The target is an FkbM family methyltransferase from Campylobacterales.

Target sequence: MPQITLDNFCDNNPHINIGFIKIDIEGAEMDFLEGAKKTICKQKPAMLISIYHNAKDFFEIKPMLESWNLGYKFKIFKPIDHTIAVETALFCEII

Starting minibinder sequence: RSGRILAAPDPAVIELLDDGSIVVRNLADDRRRVFVPINLEGRRAPQEKEFALDPGETAEVVFDLTAPGLLRVAVLIQRPNGEWDHYVDSARVR

The predicted pose of the binder on its target:
């Protein structure tokens, strides 16, 4: 069975509006975002993205989203002192 | 030493130096917690340092970088309300 992206899902369901996405998929967060780029660019949902499953994600997800030039503002949720390796998330919204 | 500015002047001056050291000066009028994670490409885990700076205080953060490569750097500075301002950059180090 082919894997469906968010863009493919929304293309097939054009009346669905996406206001918020929580992205917590065990290290596949950047892959999900790539497959959702069209939808995010169009609908500009608020997002909460886990950035702790890979070290790379903490440093690279925000710059990737910034490169899309959509006007998002970012906050870091970091509930555990002294480490980024546990439950750190990036909150993104256009105000 | 040469480097570049990641943030200035509000709430801090943050510089990433060419040798991978990070300099942070608190320009806010209150004490700030600062968290500096790095990741050298190819390494599985980040290295991290945390400290606090009084108004006007400067710290230099130095990591033991055992190999050349792409260094990923972030600096997080906590606001009084607990939220973290977030600055990221990368540089290739020898």
């Amino acid at each position: 069975m082919p894997q469906i992206t968010l863009d493919n899902f929304c293309d097939n369901n054009p009346h669905i509006n996406i206001g918020f996405i929580k992205i917590d998929i065990e290290g596949a967060e950047m892959d999900f975002l790539e497959g959702a780029k069209k939808t995010i660019c169009k609908q500009k949902p608020a997002m909460l993205i886990s950035i702790y499953h890979n070290a790379k994600d903490f440093f690279e997800i925000k710059p990737m989203l910034e490169s899309w030039n959509l006007g998002y503002k970012f906050k870091i949720f970091k509930p555990i002192d002294h480490t980024i390796a546990v439950e750190t998330a990036l909150f993104c919204e256009i105000i | 030493r040469s480097g570049r500015i990641l943030a200035a002047p509000d709430p801090a001056v943050i510089e990433l130096l060419d040798d991978g050291s990070i300099v942070v000066r608190n320009l806010a009028d209150d004490r700030r917690r600062v968290f500096v994670p790095i990741n050298l490409e190819g390494r599985r885990a980040p290295q991290e340092k945390e400290f606090a700076l009084d108004p006007g205080e400067t710290a230099e953060v130095v990591f033991d970088l055992t190999a050349p490569g792409l260094l990923r750097v972030a600096v997080l500075i906590q606001r009084p309300n607990g939220e973290w301002d977030h600055y990221v950059d990368s540089a290739r180090v020898r």

All structures and effects here come from computational prediction of the interface, not from measurement.

## Mutant 1

How does Glu83Thr+His86Met compare with the starting binder?

It ranks far higher and becomes the parent sequence. Binder Thr83 gives up a salt bridge to target Lys75 but rests against both Lys75 and Phe77. Binder Met86 keeps histidine's contacts with target Lys62 and Ile76 and adds Phe58. A flexible, nonpolar chain plausibly suits this hydrophobic patch, though neither mutation is tested alone.

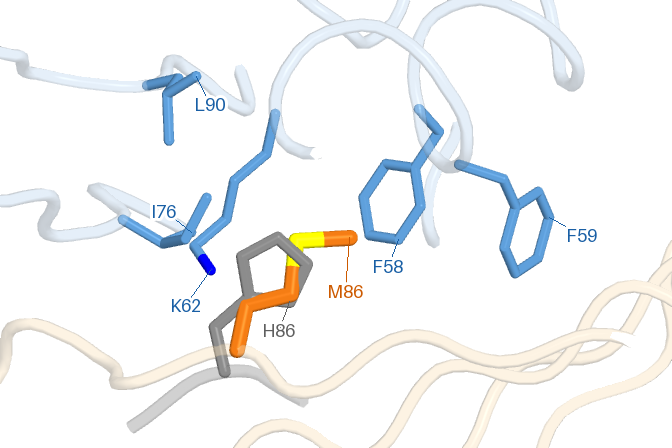
His86Met, with the old side chain in gray, the new one in orange, and target residues including Phe58, Lys62 and Ile76 in blue. Only one of the repeated predictions is pictured each time, with dashes for its possible hydrogen bonds; the discussion ignores those that don't recur across predictions.

## Mutant 2

What does Pro37Phe+Glu50Ser do?

The pair is predicted to be harmful. Binder Phe37 meets the same target residues as proline (Phe58, Phe59 and Ile84), while Ser50 loses glutamate's salt bridge to target Lys78 and its contacts with Asp81 and His82. Either the added bulk or the lost contacts could be responsible.

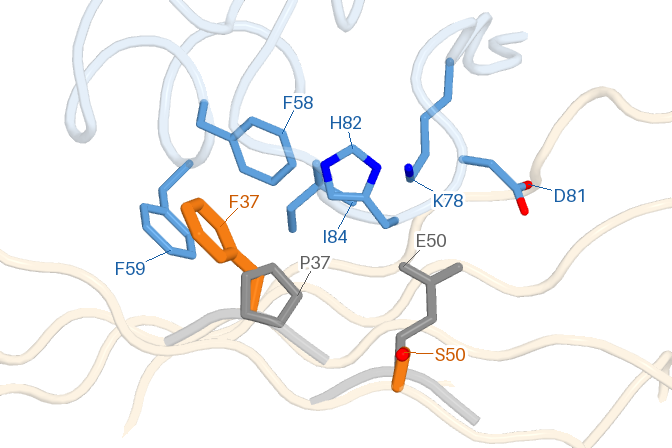
Pro37Phe+Glu50Ser beside target Phe58, Phe59, Lys78 and His82.

## Mutant 3

How does Ile38Arg+Met86Arg fare?

It is a far poorer predicted binder. The mutant cannot be placed reliably on the target, so its contacts are unknown. In the parent sequence, Ile38 only grazes target Phe59, whereas Met86 lies against target Phe58 and Ile76, beside Lys62. A positive charge probably fits badly there, although Arg38 may contribute.

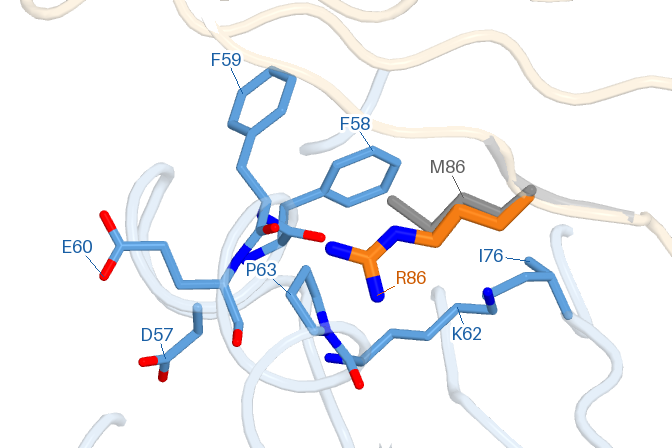
Met86Arg laid onto the parent's pose, near target Phe58, Lys62 and Ile76.

## Mutant 4

Where does Ile38Phe+Leu76Ile+Met86Asn rank?

It ranks far lower than the parent sequence. The new residues at binder positions 38 and 76 keep their predecessors' contacts. Binder Asn86 retains the backbone hydrogen bond to target Lys62 but no longer packs against Lys62 or Phe58, and binder Glu50 loses its salt bridge. This again suggests that position 86 needs nonpolar reach, without isolating it.

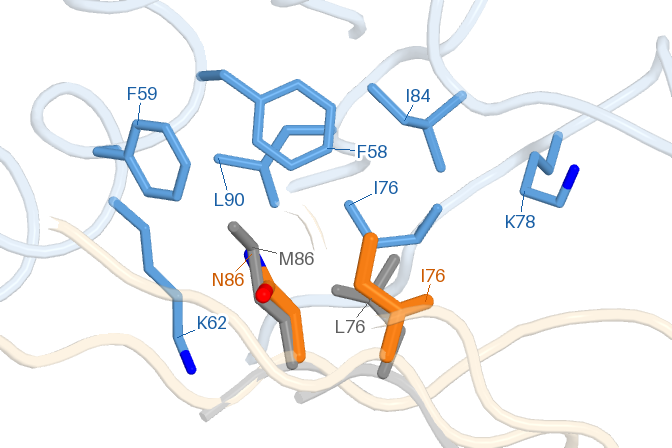
Leu76Ile+Met86Asn among target Phe58, Lys62 and Ile76.

## Mutant 5

What comes of lengthening a strand 4 amide with Asn39Gln?

The change is predicted to be harmless, but brings no gain and is not kept. Binder Asn39 touches target Ala55 and Phe59, while glutamine touches only Phe59, so this Ala55 contact seems dispensable.

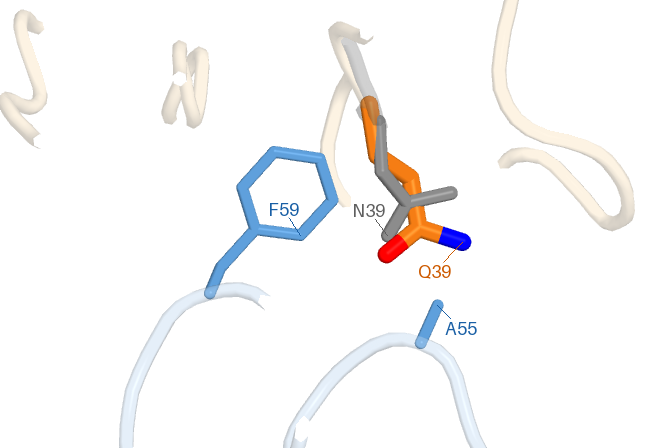
Asn39Gln next to target Ala55 and Phe59.

## Mutant 6

How does the binder respond to Thr83Ile?

Its rank is essentially unchanged, and threonine stays. Both side chains sit against Lys75 and Phe77 on a target strand. Their shared branched shape may matter more than threonine's hydroxyl.

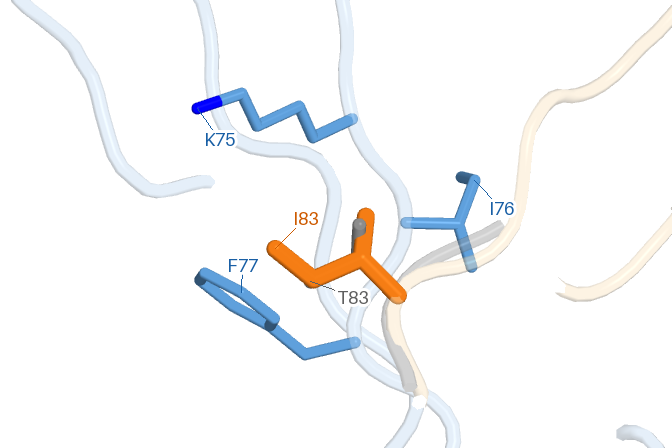
Thr83Ile against target Lys75, Ile76 and Phe77.

## Mutant 7

What is the effect of Pro37Ala?

It is predicted to be helpful and joins the parent sequence. Binder Ala37 touches only target Phe59, giving up Phe58 and Ile84. Meanwhile, binder Ala74 gains target Phe58, and binder Pro46 shifts from target Ile84 to Phe59. Proline fits strands poorly, so a small replacement may let strand 4 and its neighbors settle against the target helix, where the earlier phenylalanine was perhaps too bulky.

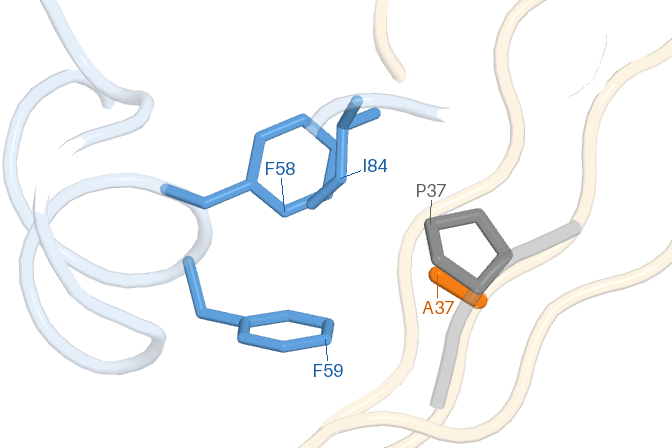
Pro37Ala facing target Phe58, Phe59 and Ile84.

## Mutant 8

What happens when Val88Thr adds a hydroxyl to strand 8?

The mutant ranks level with the parent sequence, which keeps valine. Either binder residue rests on target Pro63, suggesting that this contact tolerates some polarity if shape is preserved.

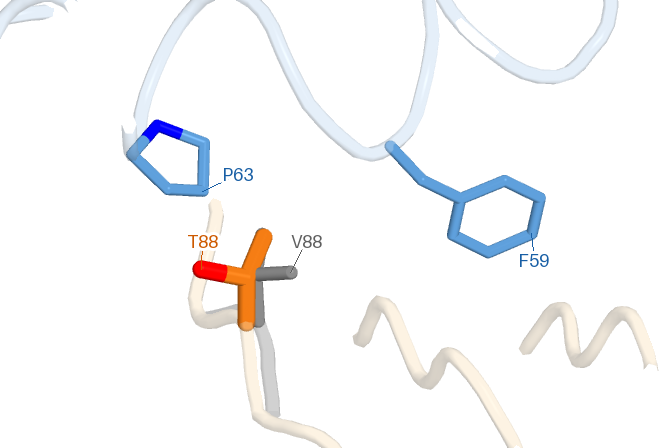
Val88Thr near target Phe59 and Pro63.

## Mutant 9

How does Phe35Gln+Gln78Lys perform?

It matches the parent sequence in silico and is not adopted. Binder Gln35 preserves much of the ring's packing along the target loop and hydrogen-bonds to target Lys78 and the His82 backbone. The binder's new Lys78 forms a salt bridge with target Asp81, but its Glu50 loses one with target Lys78. The gains and losses may cancel.

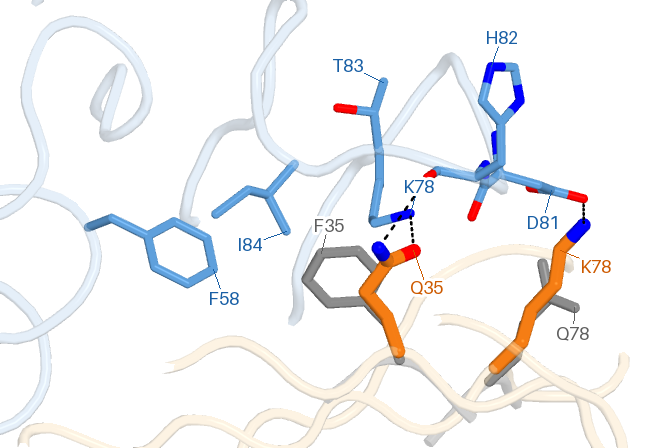
Phe35Gln+Gln78Lys by target Lys78, Asp81, His82 and Ile84.

## Mutant 10

What follows from Phe35Ala+Glu48Phe+Glu50Tyr?

This mutant underperforms in silico. Binder Ala35 no longer reaches the target loop, and Tyr50 merely brushes target Lys78, where glutamate makes a salt bridge. Binder Phe48 finds target Phe58, but that apparently cannot offset the lost loop contacts.

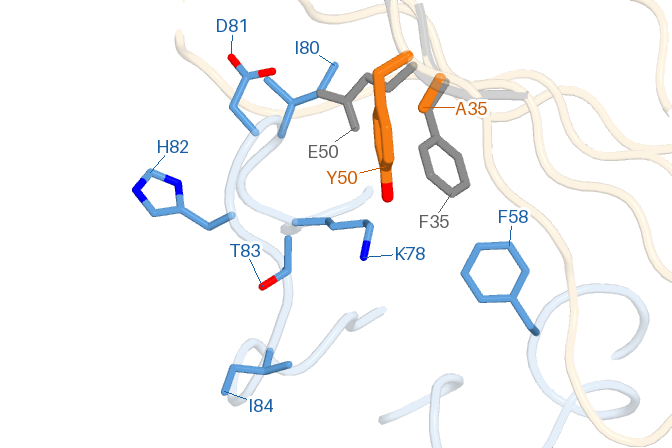
Phe35Ala+Glu50Tyr with target Lys78, Asp81, His82 and Ile84.

## Mutant 11

How does Arg33Tyr+Pro46Met+Glu50Ser compare with the parent sequence?

The two rank about equally, so the parent sequence stands. Binder positions 33 and 50 lose their salt bridges to target Asp81 and Lys78, respectively. In a binder loop, Met46 covers target Ala55, Phe58, Phe59 and Ile84, where proline reaches only Phe59. The broader hydrophobic contact may compensate for the missing charge pairs.

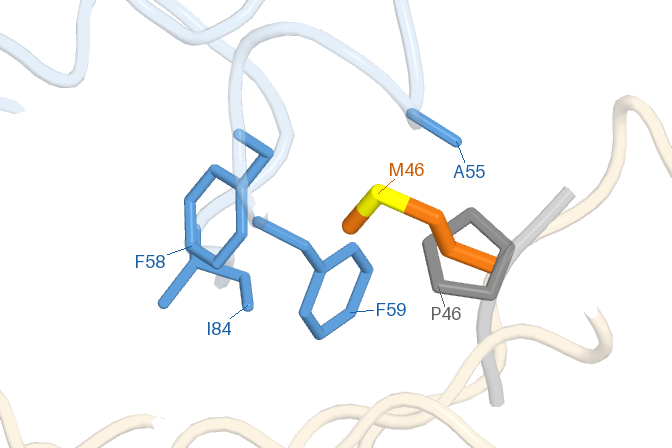
Pro46Met amid target Ala55, Phe58, Phe59 and Ile84.

## Mutant 12

What is predicted for Arg43Ser+Val88Thr?

The pair is predicted to be harmless, with no gain to carry forward. Neither arginine nor serine at binder loop position 43 makes lasting contact with the target, and binder Thr88 again preserves the contact with target Pro63.

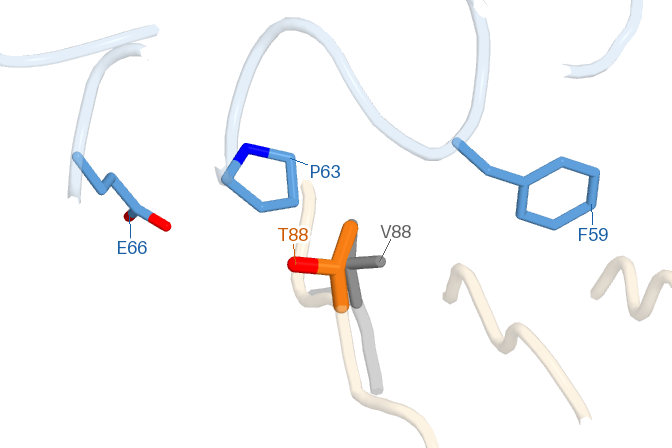
Val88Thr alongside target Phe59, Pro63 and Glu66.

## Mutant 13

How does Phe35Gln+Pro46Ile+Glu50Ala fare?

It outperforms the parent sequence in silico and replaces it. Binder Gln35 again hydrogen-bonds to target Lys78 and the His82 backbone, while Ile46 spans target Ala55, Phe59 and Ile84. Binder Ala50 still touches target His82, shedding both the Lys78 salt bridge and a likely repulsion from Asp81. Binder Glu48 also gains a hydrogen bond to target Thr83. Fuller packing and less charge conflict may both help, but no single mutation can take the credit.

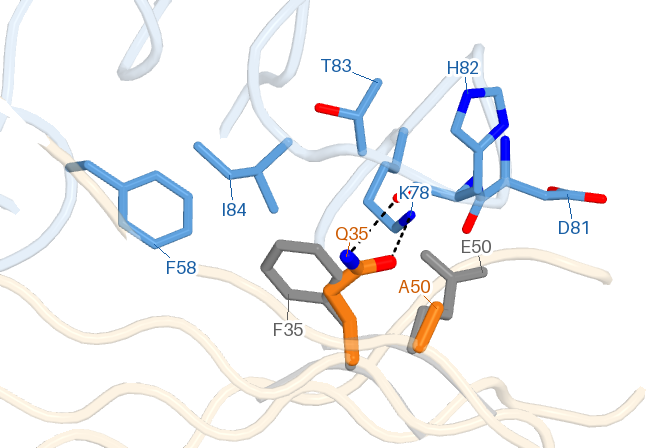
Phe35Gln+Glu50Ala along target Lys78, Asp81, His82 and Thr83.

## Mutant 14

What does Arg72Val do on strand 7?

It gives a poorer predicted binder. Valine still touches target Phe59 but cannot form arginine's salt bridge with Glu60. Elsewhere, binder Asn39 loses target Ala55 and binder Met86 loses target Ile51, so the cost could reflect charge, looser packing or both.

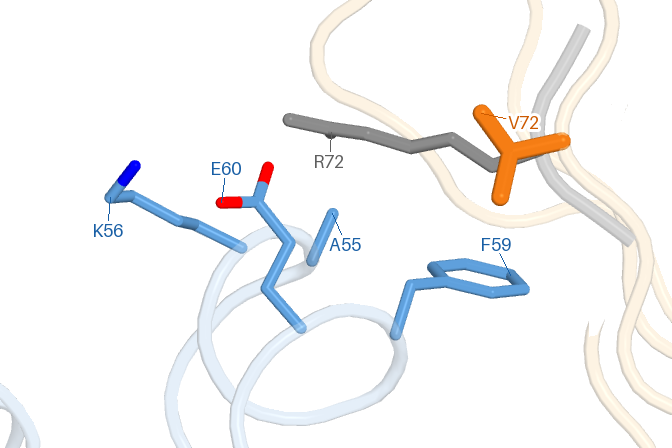
Arg72Val opposite target Phe59 and Glu60.

## Mutant 15

Where does Glu41Leu rank?

It ranks alongside the parent sequence and is not retained. The mutation removes a negative charge from a binder loop near target Glu60, but leucine finds no stable partner. Any repulsion there is probably weak.

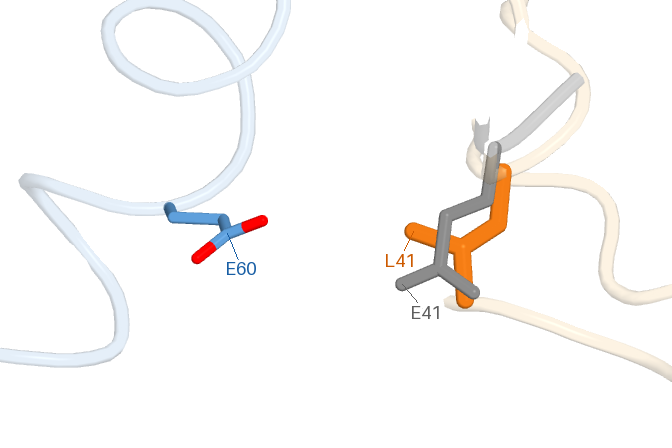
Glu41Leu with target Glu60.

## Mutant 16

What results from Ile46Asp+Ala50Arg?

The combination is predicted to be very harmful. Binder Asp46 only skims target Ala55 and abandons Phe59 and Ile84. Binder Arg50 gains a hydrogen bond to the target His82 backbone, while binder Gln35 loses its own. A carboxylate facing a hydrophobic patch is the likelier problem, though arginine may share the blame.

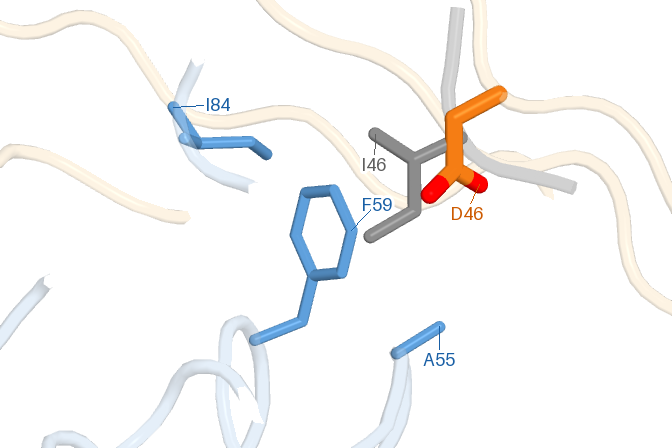
Ile46Asp beside target Ala55, Phe59 and Ile84.

## Mutant 17

How does Trp84Ile perform on strand 8?

It underperforms in silico. Binder Ile84 keeps tryptophan's backbone hydrogen bond with target Ile76 and its packing against Ile76 and Lys78, so its own contacts do not explain the drop. The large ring may support the neighboring interface, since binder Arg79 loses a hydrogen bond to target Phe74 and binder Thr83 leaves target Phe77.

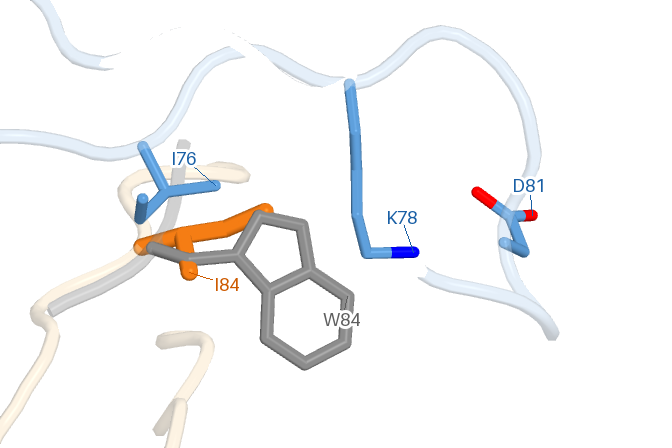
Trp84Ile near target Ile76, Lys78 and Asp81.

## Mutant 18

What is the effect of Arg72His?

It is predicted to be harmless, and the parent sequence keeps arginine. Like valine, binder His72 touches target Phe59 and lacks the Glu60 salt bridge. That bridge therefore seems optional, and valine's shortcoming may instead be its short, branched, nonpolar side chain.

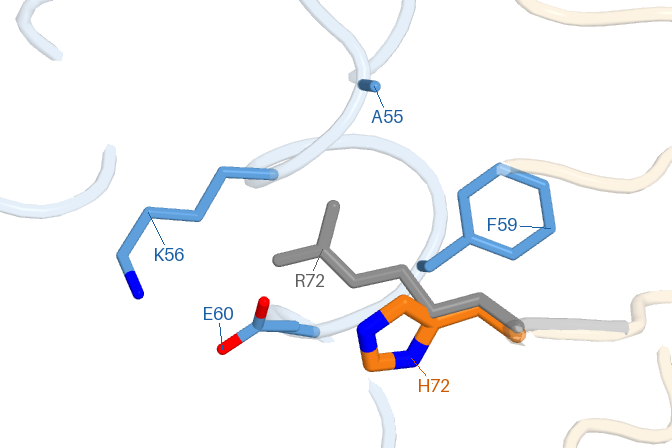
Arg72His facing target Phe59 and Glu60.

## Mutant 19

How does Gln35Asn+Arg79Leu turn out?

It is a comparable predicted binder and is not adopted. The shorter binder Asn35 scarcely reaches the target loop, and Leu79 trades a hydrogen bond to the target Phe74 backbone for packing against Lys75. New contacts may compensate: binder Asp85 forms a salt bridge with target Lys75, and binder Trp84 meets target Asp81.

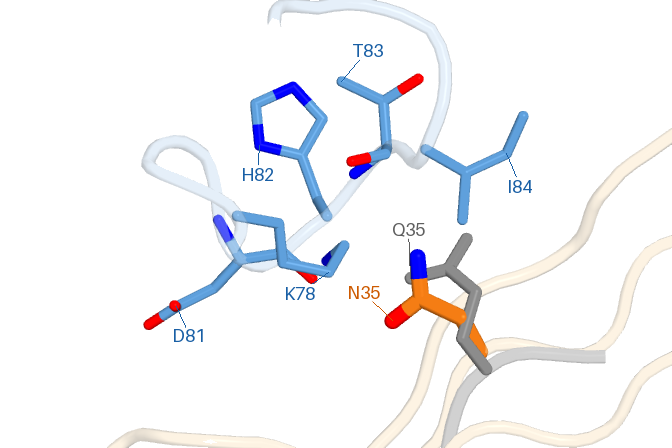
Gln35Asn by target Lys78, His82, Thr83 and Ile84.

## What this target wants

Mutant 13 is the best design overall and ranks far higher than the start, with a confidently predicted interface. It carries Phe35Gln+Pro37Ala+Pro46Ile+Glu50Ala+Glu83Thr+His86Met.

Final sequence: RSGRILAAPDPAVIELLDDGSIVVRNLADDRRRVQVAINLEGRRAIQEKAFALDPGETAEVVFDLTAPGLLRVAVLIQRPNGTWDMYVDSARVR

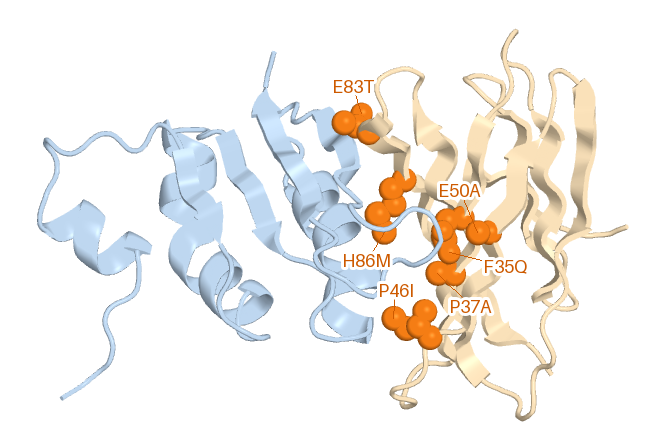
The final complex, with the target in pale blue, the binder in pale orange, and side chains that differ from the start as orange spheres.

The predictions favor nonpolar cover for the target's hydrophobic surface: methionine at binder position 86 against target Phe58 and Ile76, and a sizable residue such as isoleucine at 46 against target Ala55, Phe59 and Ile84. Both preferences are inferred from combined mutations. Single mutations support alanine over proline at binder position 37, tryptophan at 84 alongside the target strand, and arginine or histidine at 72 over target Phe59.

Around that core, threonine or isoleucine at binder position 83 suits target Lys75 and Phe77. The target loop from Lys78 to Ile84 is well served by binder Gln35 and Glu48 as hydrogen-bonding partners, together with a small Ala50. Individual salt bridges often appear expendable.

The predictions argue against charged or short polar residues at binder positions 46 and 86, which appear in every mutant with a large drop. They also disfavor valine at 72, isoleucine at 84 and, less certainly, a bulky ring at 37 or stripping the loop contacts from 35 and 50 together.